Researcher: What surface does this nanobody cover on its target, a 3D domain-containing protein from Bacillota?

The target sequence is MGTFKITYYWPGEDQYGHATSTGAYATEGTTIAVDPTVIPYGTEVVIDGHTYVAQDCGGAVKGNVIDIFVESPHMDAYFAEVYMKEE

The starting nanobody is QVQLVESGGGSVQAGGSLRLSCAASGSSFIINQMGWYRQAPGKQRELVAAINTRGGAGYADFVKGRFTISRDNAKNTVYLQMNSLKPEDTAVYYCKAVGIYIVNLDELDEYWGQGTQVTVSS

Here is the predicted structure of the unmutated complex.
């Protein structure tokens, strides 16, 4: 699917910090925020050998940007090749 | 190119409070994350607190509810309210921002401030 800029996001202290735009519960190791015009919701993608699901969006997540959900703050950014999961 | 300007550092007695501010300015782009790191002499720089554009705040374990991070997205400014300060909190505090250029993916948009000294006396 091409090269994407990878960033991270995390929940706040309230109960709604796991809420996503699709209604899914954000889960570390699974949930990513995407630009849905680039990666449709529900799409499974592989980043660095790990499979994620497009379940969320964000105002800063546009174009070839993916925000990986994590439980603890992680302020690194990097480029990675993103693959659609086969099947 | 983003410039980060920290303010609010200084000296305070143990038990006191300080409020740090970090304003980001620069070209048109979207800042995704802002946060604070600190570095004491002889130690590695460590994350203190971070906040994303959705208002999600996270803290290092040593903070234990003493610090509160907040953000004014309209001003691209992050604040760190530091309460119940201890001598162990003495360090240079650095602001960090991670931005996203919507039309330019060739660069990692990580920016650091110059740092502001916080000194907590016994």
């Amino acid at each position: 699917m091409g090269t994407f800029k990878i960033t991270y996001y995390w929940p706040g202290e309230d109960q709604y910090g796991h809420a996503t735009s699709t209604g899914a519960y954000a889960t570390e190791g699974t949930t990513i925020a995407v630009d849905p015009t680039v990666i449709p919701y529900g799409t499974e993608v592989v980043i660095d050998g790990h499979t994620y699901v497009a379940q969320d969006c964000g105002g800063a997540v546009k174009g070839n940007v993916i925000d990986i959900f994590v439980e603890s703050p992680h302020m690194d950014a990097y480029f990675a090749e993103v693959y659609m999961k086969e099947e | 190119q983003v410039q980060l300007v920290e303010s609010g550092g200084g000296s305070v007695q143990a038990g006191g409070s300080l409020r740090l501010s970090c304003a980001a300015s620069g070209s048109s782009f979207i800042i995704n994350q802002m946060g604070w790191y600190r570095q004491a002499p002889g130690k590695q720089r460590e994350l203190v607190a971070a906040i994303n554009t959705r208002g999600g705040a996270g803290y290092a374990d040593f903070v234990k509810g003493r610090f509160t991070i907040s953000r004014d997205n309209a001003k691209n400014t992050v604040y760190l309210q530091m309460n119940s300060l201890k001598p162990e909190d003495t360090a240079v505090y650095y602001c960090k921002a991670v931005g996203i250029y919507i039309v330019n993916l060739d660069e990692l948009d990580e920016y650091w401030g110059q740092g502001t000294q916080v000194t907590v006396s016994s």

Modeller: It covers strands and loops bearing aromatic, aliphatic and charged side chains. All structures and binding outcomes here come from computation, with no experiments behind them. Numbering is sequential along each chain, not by an antibody scheme.

Researcher: What do Ile30 to Val in the nanobody's CDR1 and Ile102 to Leu in CDR3 do?

Modeller: Predicted affinity is essentially unchanged, so the starting design stays. Both positions are peripheral: Val30 gives up a glancing contact with target Ala60, and Leu102 only brushes target Lys62.

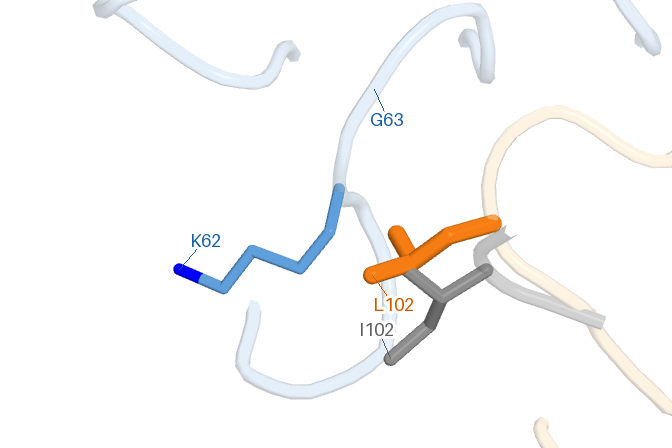
Ile102 to Leu near target Lys62 and Gly63, with the old side chain gray, the new orange and target residues blue. The close-ups each come from a single predicted structure, whose polar contacts are dashed; a bond that most other predictions lack is treated as absent in the text.

Researcher: And Gly58 to Ser in CDR2, with Leu108 to Phe in CDR3?

Modeller: Predicted affinity decreases. Leu108 rests against target Ala77, Tyr78 and Phe79, and Gly58 lies near target Trp10 and Pro73. Either larger residue might crowd its site, but the mutant cannot be placed reliably.

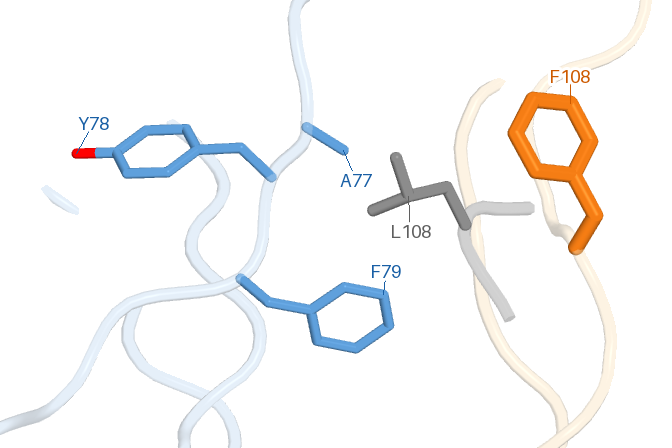
Leu108 to Phe, overlaid on the earlier pose, with target Ala77, Tyr78 and Phe79.

Researcher: What about Gly58 to Leu with Leu105 to Gly in CDR3?

Modeller: This scores below the starting design. It adds bulk at 58 and removes the leucine lying against target Asn64. With the binding geometry uncertain, neither can be singled out.

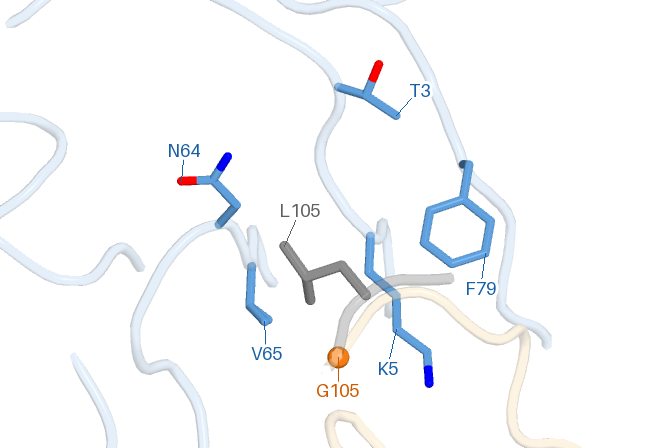
Leu105 to Gly near target Asn64, Val65 and Phe79.

Researcher: Ala50 to Ile and Asn52 to Leu, both in CDR2?

Modeller: The pair is predicted to destabilize the complex. Both original residues touch target Trp10, and Asn52 hydrogen-bonds to its backbone. Leucine's side chain cannot make that bond, though no dependable structure confirms this explanation.

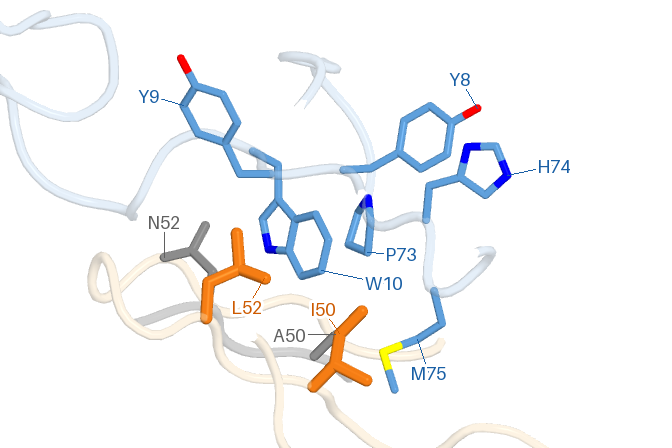
Ala50 to Ile and Asn52 to Leu around target Trp10 and Met75.

Researcher: Asn32 to Phe in CDR1, with Gly56 to Arg in CDR2?

Modeller: Predicted affinity increases, making this the best design so far. Arg56 keeps the backbone hydrogen bond to target Trp10, adds packing and a hydrogen bond at target Pro11, and forms a salt bridge with target Asp14. Phe32 loses the hydrogen bond to target Thr7, so arginine seems the likelier contributor.

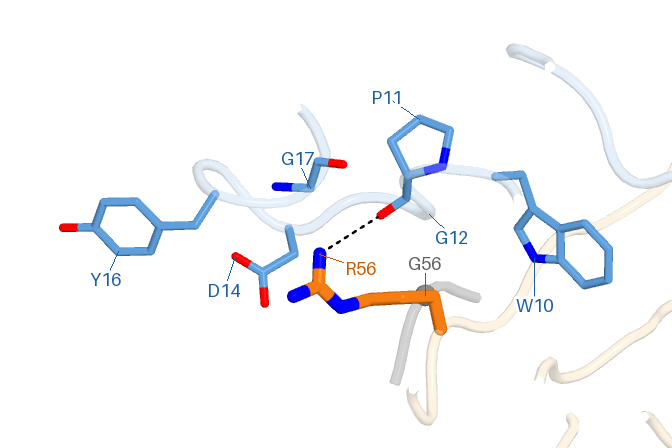
Gly56 to Arg beside target Trp10, Pro11 and Asp14.

Researcher: From there, Arg56 to Ser with Gly99 to Asn in CDR3?

Modeller: Predicted affinity is lower. Ser56 hydrogen-bonds to the target loop's backbone but has no charge to pair with target Asp14. Position 99 keeps its backbone bond to target Lys5, which suggests that losing arginine matters more.

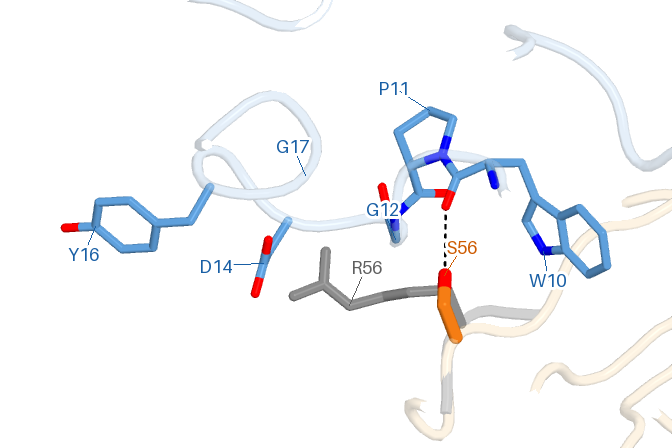
Arg56 to Ser near target Pro11, Gly12 and Asp14.

Researcher: Leu105 to Pro, Asp106 to Phe and Asp109 to Gly, all in CDR3?

Modeller: Together they are predicted to stabilize the complex, and all carry forward. The contacts do not explain it: positions 105 and 106 still only graze target Phe79, while Asp109's salt bridge to target Lys5 and the packing of nanobody Ile102 disappear.

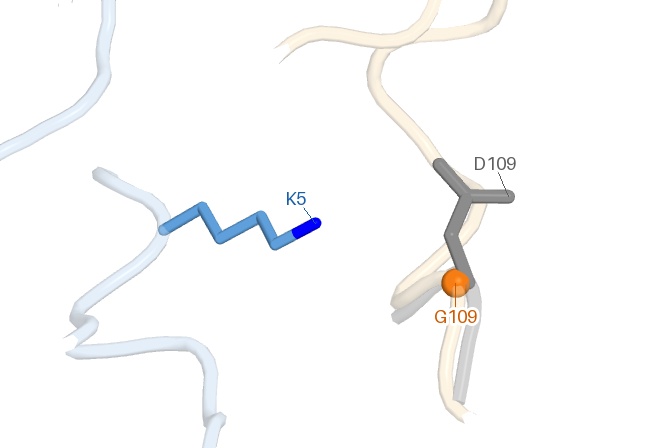
Asp109 to Gly beside target Lys5.

Researcher: How about Gln33 to Pro in CDR1, with Ile100 to Val and Glu107 to Leu in CDR3?

Modeller: Predicted affinity decreases sharply. Pro33 loses glutamine's hydrogen bond to target Tyr8 and its contact with target Trp10. The shorter Val100 no longer rests on target Thr7 and Ala60, and position 107 remains marginal. Proline may also distort CDR1.

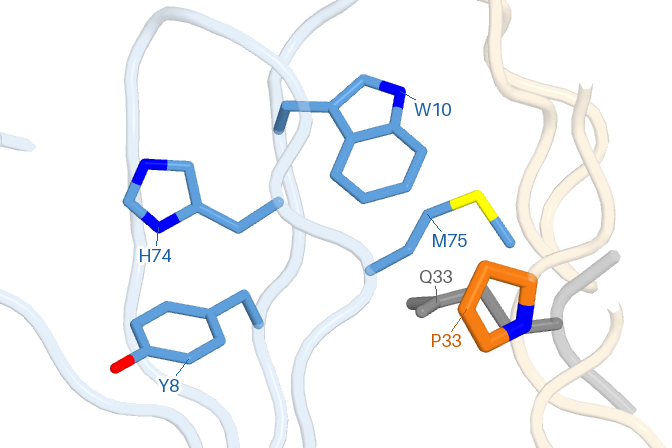
Gln33 to Pro among target Tyr8, Trp10 and Met75.

Researcher: Ile100 to Thr, Pro105 to Ile and Glu110 to Asp, within CDR3?

Modeller: This scores below the best design so far. Thr100 swaps packing on target Ala60 for a hydrogen bond, Asp110 leaves target Ala77 for a salt bridge with target Lys5, and Ile105 makes no lasting contact. CDR1 also loses packing, which the new polar contacts may not repay.

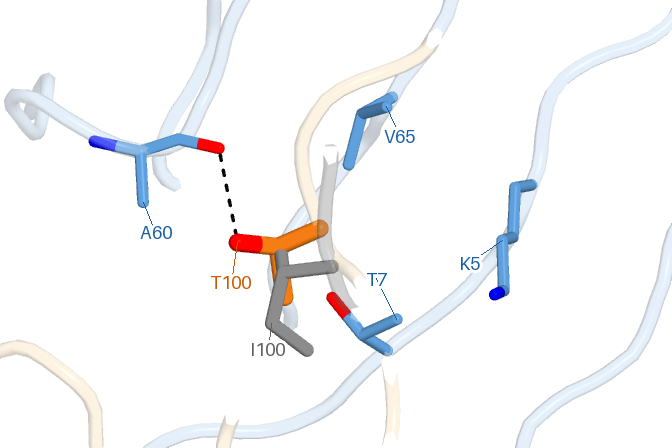
Ile100 to Thr near target Thr7 and Ala60.

Researcher: Ile31 to Leu and Gly35 to Met in CDR1, plus Leu108 to Lys?

Modeller: Predicted affinity is far lower, and no clear binding mode emerges. Lysine brings charge to a hydrophobic patch, methionine may crowd target Met75, and leucine reshapes the side chain against target Ala60. Any could contribute.

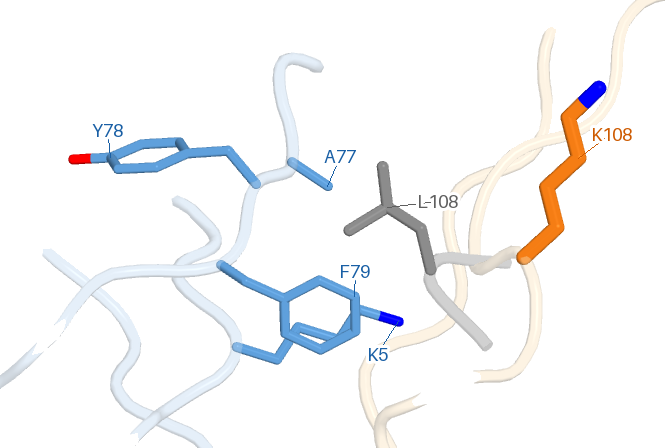
Leu108 to Lys, overlaid on the earlier pose, with target Lys5, Tyr78 and Phe79.

Researcher: Asn52 to Ile, with Lys96 to Ile and Tyr101 to Glu in CDR3?

Modeller: These are predicted to destabilize the complex greatly. The original side chains hydrogen-bond to the target backbone at Trp10 and Met75 and lie against target Lys62, respectively. Isoleucines cannot supply those bonds, a plausible cost, though the mutant's placement is unresolved.

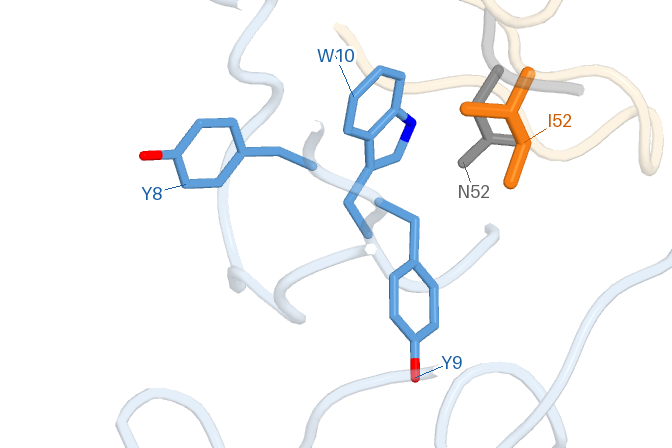
Asn52 to Ile beside target Tyr8, Tyr9 and Trp10.

Researcher: What if Gln33 to Pro and Arg56 to Ser accompany Phe106 to Asn?

Modeller: The mutant scores far below the best design so far. Pro33 again loses the bond to target Tyr8, and Ser56 the salt bridge to target Asp14. Position 106 skims target Phe79 either way.

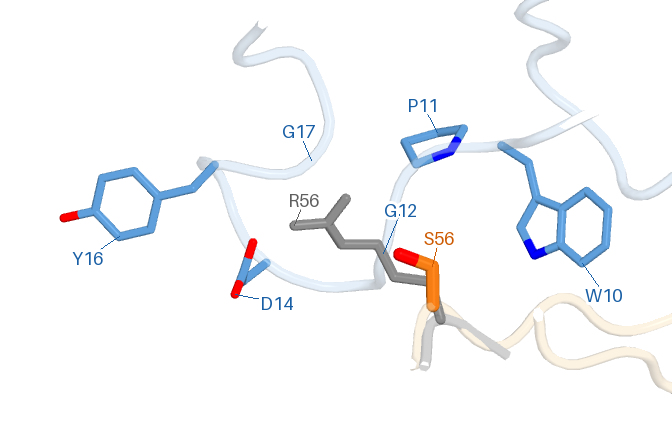
Arg56 to Ser with target Trp10, Asp14 and Gly17.

Researcher: Ile31 to Thr and Gln33 to Asp, with Val103 to Ser in CDR3?

Modeller: Predicted affinity is higher, and this becomes the best design so far. Thr31 still meets target Ala60, position 103 stays off the interface, and nanobody Ile100 gains contact with target Val61. Asp33 largely gives up glutamine's contacts, so the gain has no clear explanation, and losing those contacts probably does not account for the proline mutants by itself.

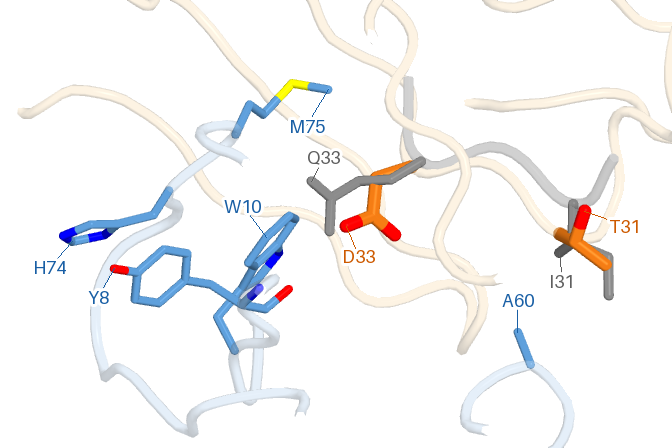
Gln33 to Asp and Ile31 to Thr with target Tyr8, Trp10, Ala60 and Met75.

Researcher: On that design, Arg56 to Ser with Tyr101 to Ser?

Modeller: Predicted affinity decreases. Ser56 gains a hydrogen bond to target Gly12 but loses arginine's contacts with target Pro11 and Asp14. Ser101 hardly reaches target Lys62, where the tyrosine rests. Both losses may count.

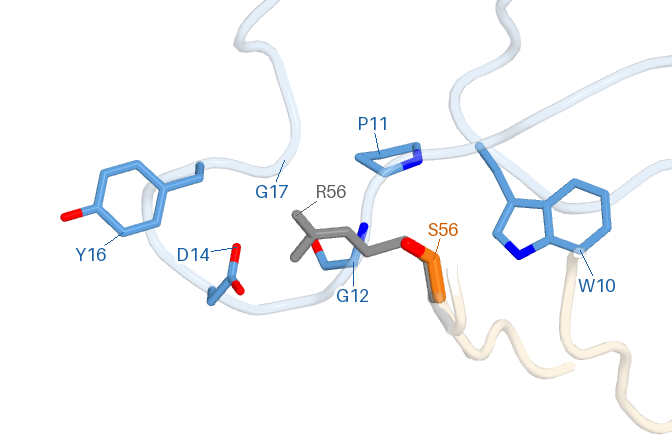
Arg56 to Ser alongside target Pro11, Gly12 and Asp14.

Researcher: Asp33 to Tyr, Leu108 to Glu and, in CDR2, Arg54 to Leu?

Modeller: Predicted affinity is much lower. Arg54 lies against target Tyr9, hydrogen-bonds to target Cys57 and pairs with target Asp67. Leucine can make neither polar contact, and Glu108 puts charge by a hydrophobic patch. Without a trustworthy structure, these remain possible causes.

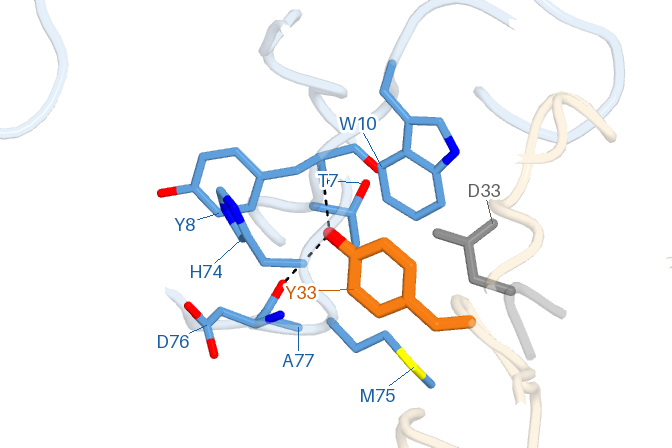
Asp33 to Tyr among target Tyr8, Trp10 and Met75.

Researcher: Asn52 to Ser, Gly58 to Arg and Ile102 to Lys?

Modeller: The combination is predicted to destabilize the complex strongly. Arg58 adds packing and hydrogen bonds around target Trp10 and Pro73, and Lys102 settles against target Lys5, but Ser52 loses the bond to the Trp10 backbone. That loss, or strain from filling position 58, may outweigh the additions.

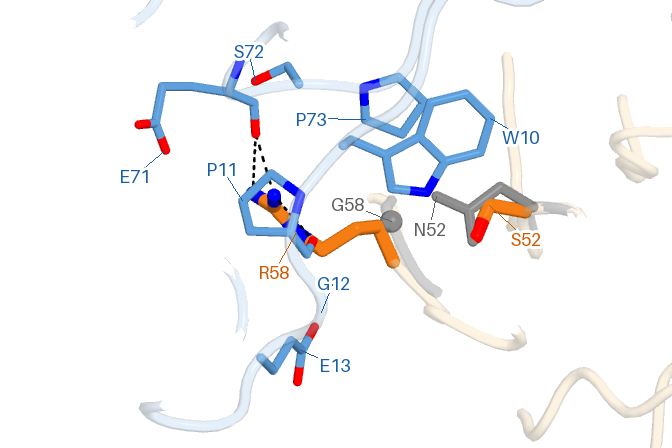
Gly58 to Arg and Asn52 to Ser near target Trp10, Glu71 and Pro73.

Researcher: Thr53 to Ser in CDR2, with Arg56 to Tyr and Gly99 to Arg?

Modeller: Predicted affinity decreases steeply. Contacts at 53 and 99 are unchanged. Tyr56 still lies against target Pro11 but cannot form the salt bridge with target Asp14, suggesting that bulk does not replace charge here.

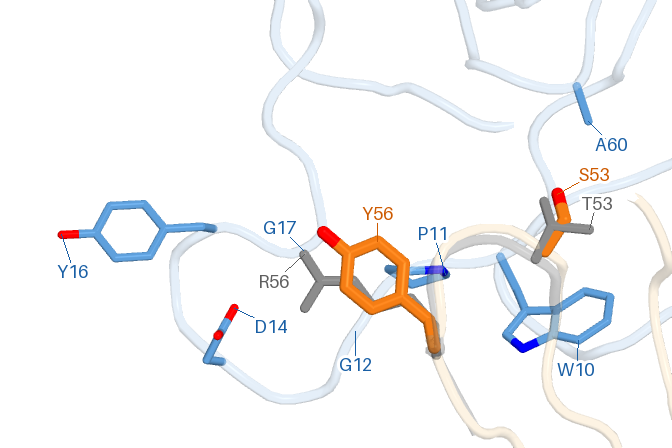
Arg56 to Tyr and Thr53 to Ser with target Pro11, Asp14 and Ala60.

Researcher: Arg54 to Lys, Gly58 to Asp and Gly99 to Arg?

Modeller: This scores far below the best design so far, with no reliable placement. Lysine keeps the charge but may miss arginine's bonding geometry at target Cys57 and Asp67. Replacing either glycine could also interfere.

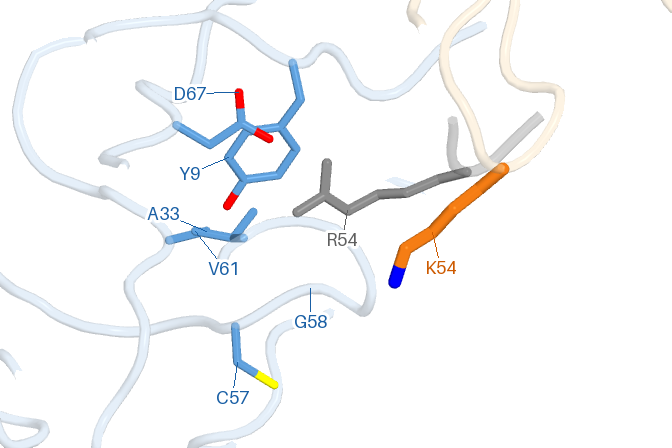
Arg54 to Lys, overlaid on the earlier pose, with target Tyr9, Cys57 and Asp67.

Researcher: Thr31 to Tyr, Ala50 to Leu and Arg54 to Tyr?

Modeller: Predicted affinity is far lower. Tyr54 cannot pair its way into a salt bridge with target Asp67, and larger residues at 31 and 50 may crowd target Ala60, Trp10 and Met75. The modelled arrangement is too uncertain to say more.

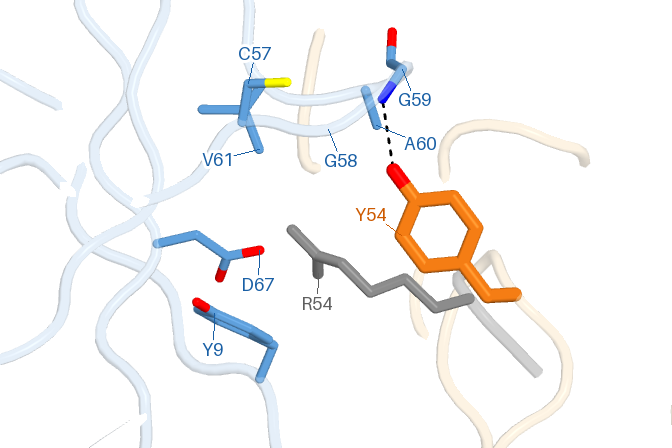
Arg54 to Tyr near target Tyr9, Cys57 and Asp67.

Researcher: Which design is best overall?

Modeller: The one carrying Thr31, Phe32, Asp33, Arg56, Ser103, Pro105, Phe106 and Gly109. Its predicted affinity is far higher than the starting design's, and its interface is modelled with confidence.

Its sequence is QVQLVESGGGSVQAGGSLRLSCAASGSSFITFDMGWYRQAPGKQRELVAAINTRGRAGYADFVKGRFTISRDNAKNTVYLQMNSLKPEDTAVYYCKAVGIYISNPFELGEYWGQGTQVTVSS

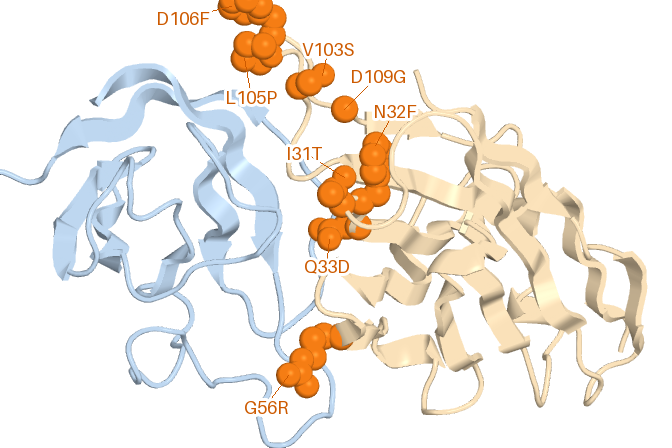
The final complex, with the target pale blue, the nanobody pale orange and side chains that differ from the start as orange spheres.

Researcher: What does this target want from a binder?

Modeller: In CDR2, the predictions favor arginines at 54 and 56, paired with target Asp67 and Asp14, and Asn52 bonded to the backbone of target Trp10. They also favor small side chains nearby, as in nanobody Ala50 and Gly58.

Hydrophobic packing supplies much of the rest. Nanobody Tyr37, Leu47 and Val98 meet target Met75, Ile100 covers target Thr7, Ala60 and Val61, and Leu108 fits against target Ala77, Tyr78 and Phe79. Nanobody Lys96 and Glu110 add hydrogen bonds to the target backbone.

The predictions argue against removing either arginine, enlarging 50 or 58, placing proline at 33 or putting charge at 108. Because every mutant combines mutations, each of these preferences remains an inference.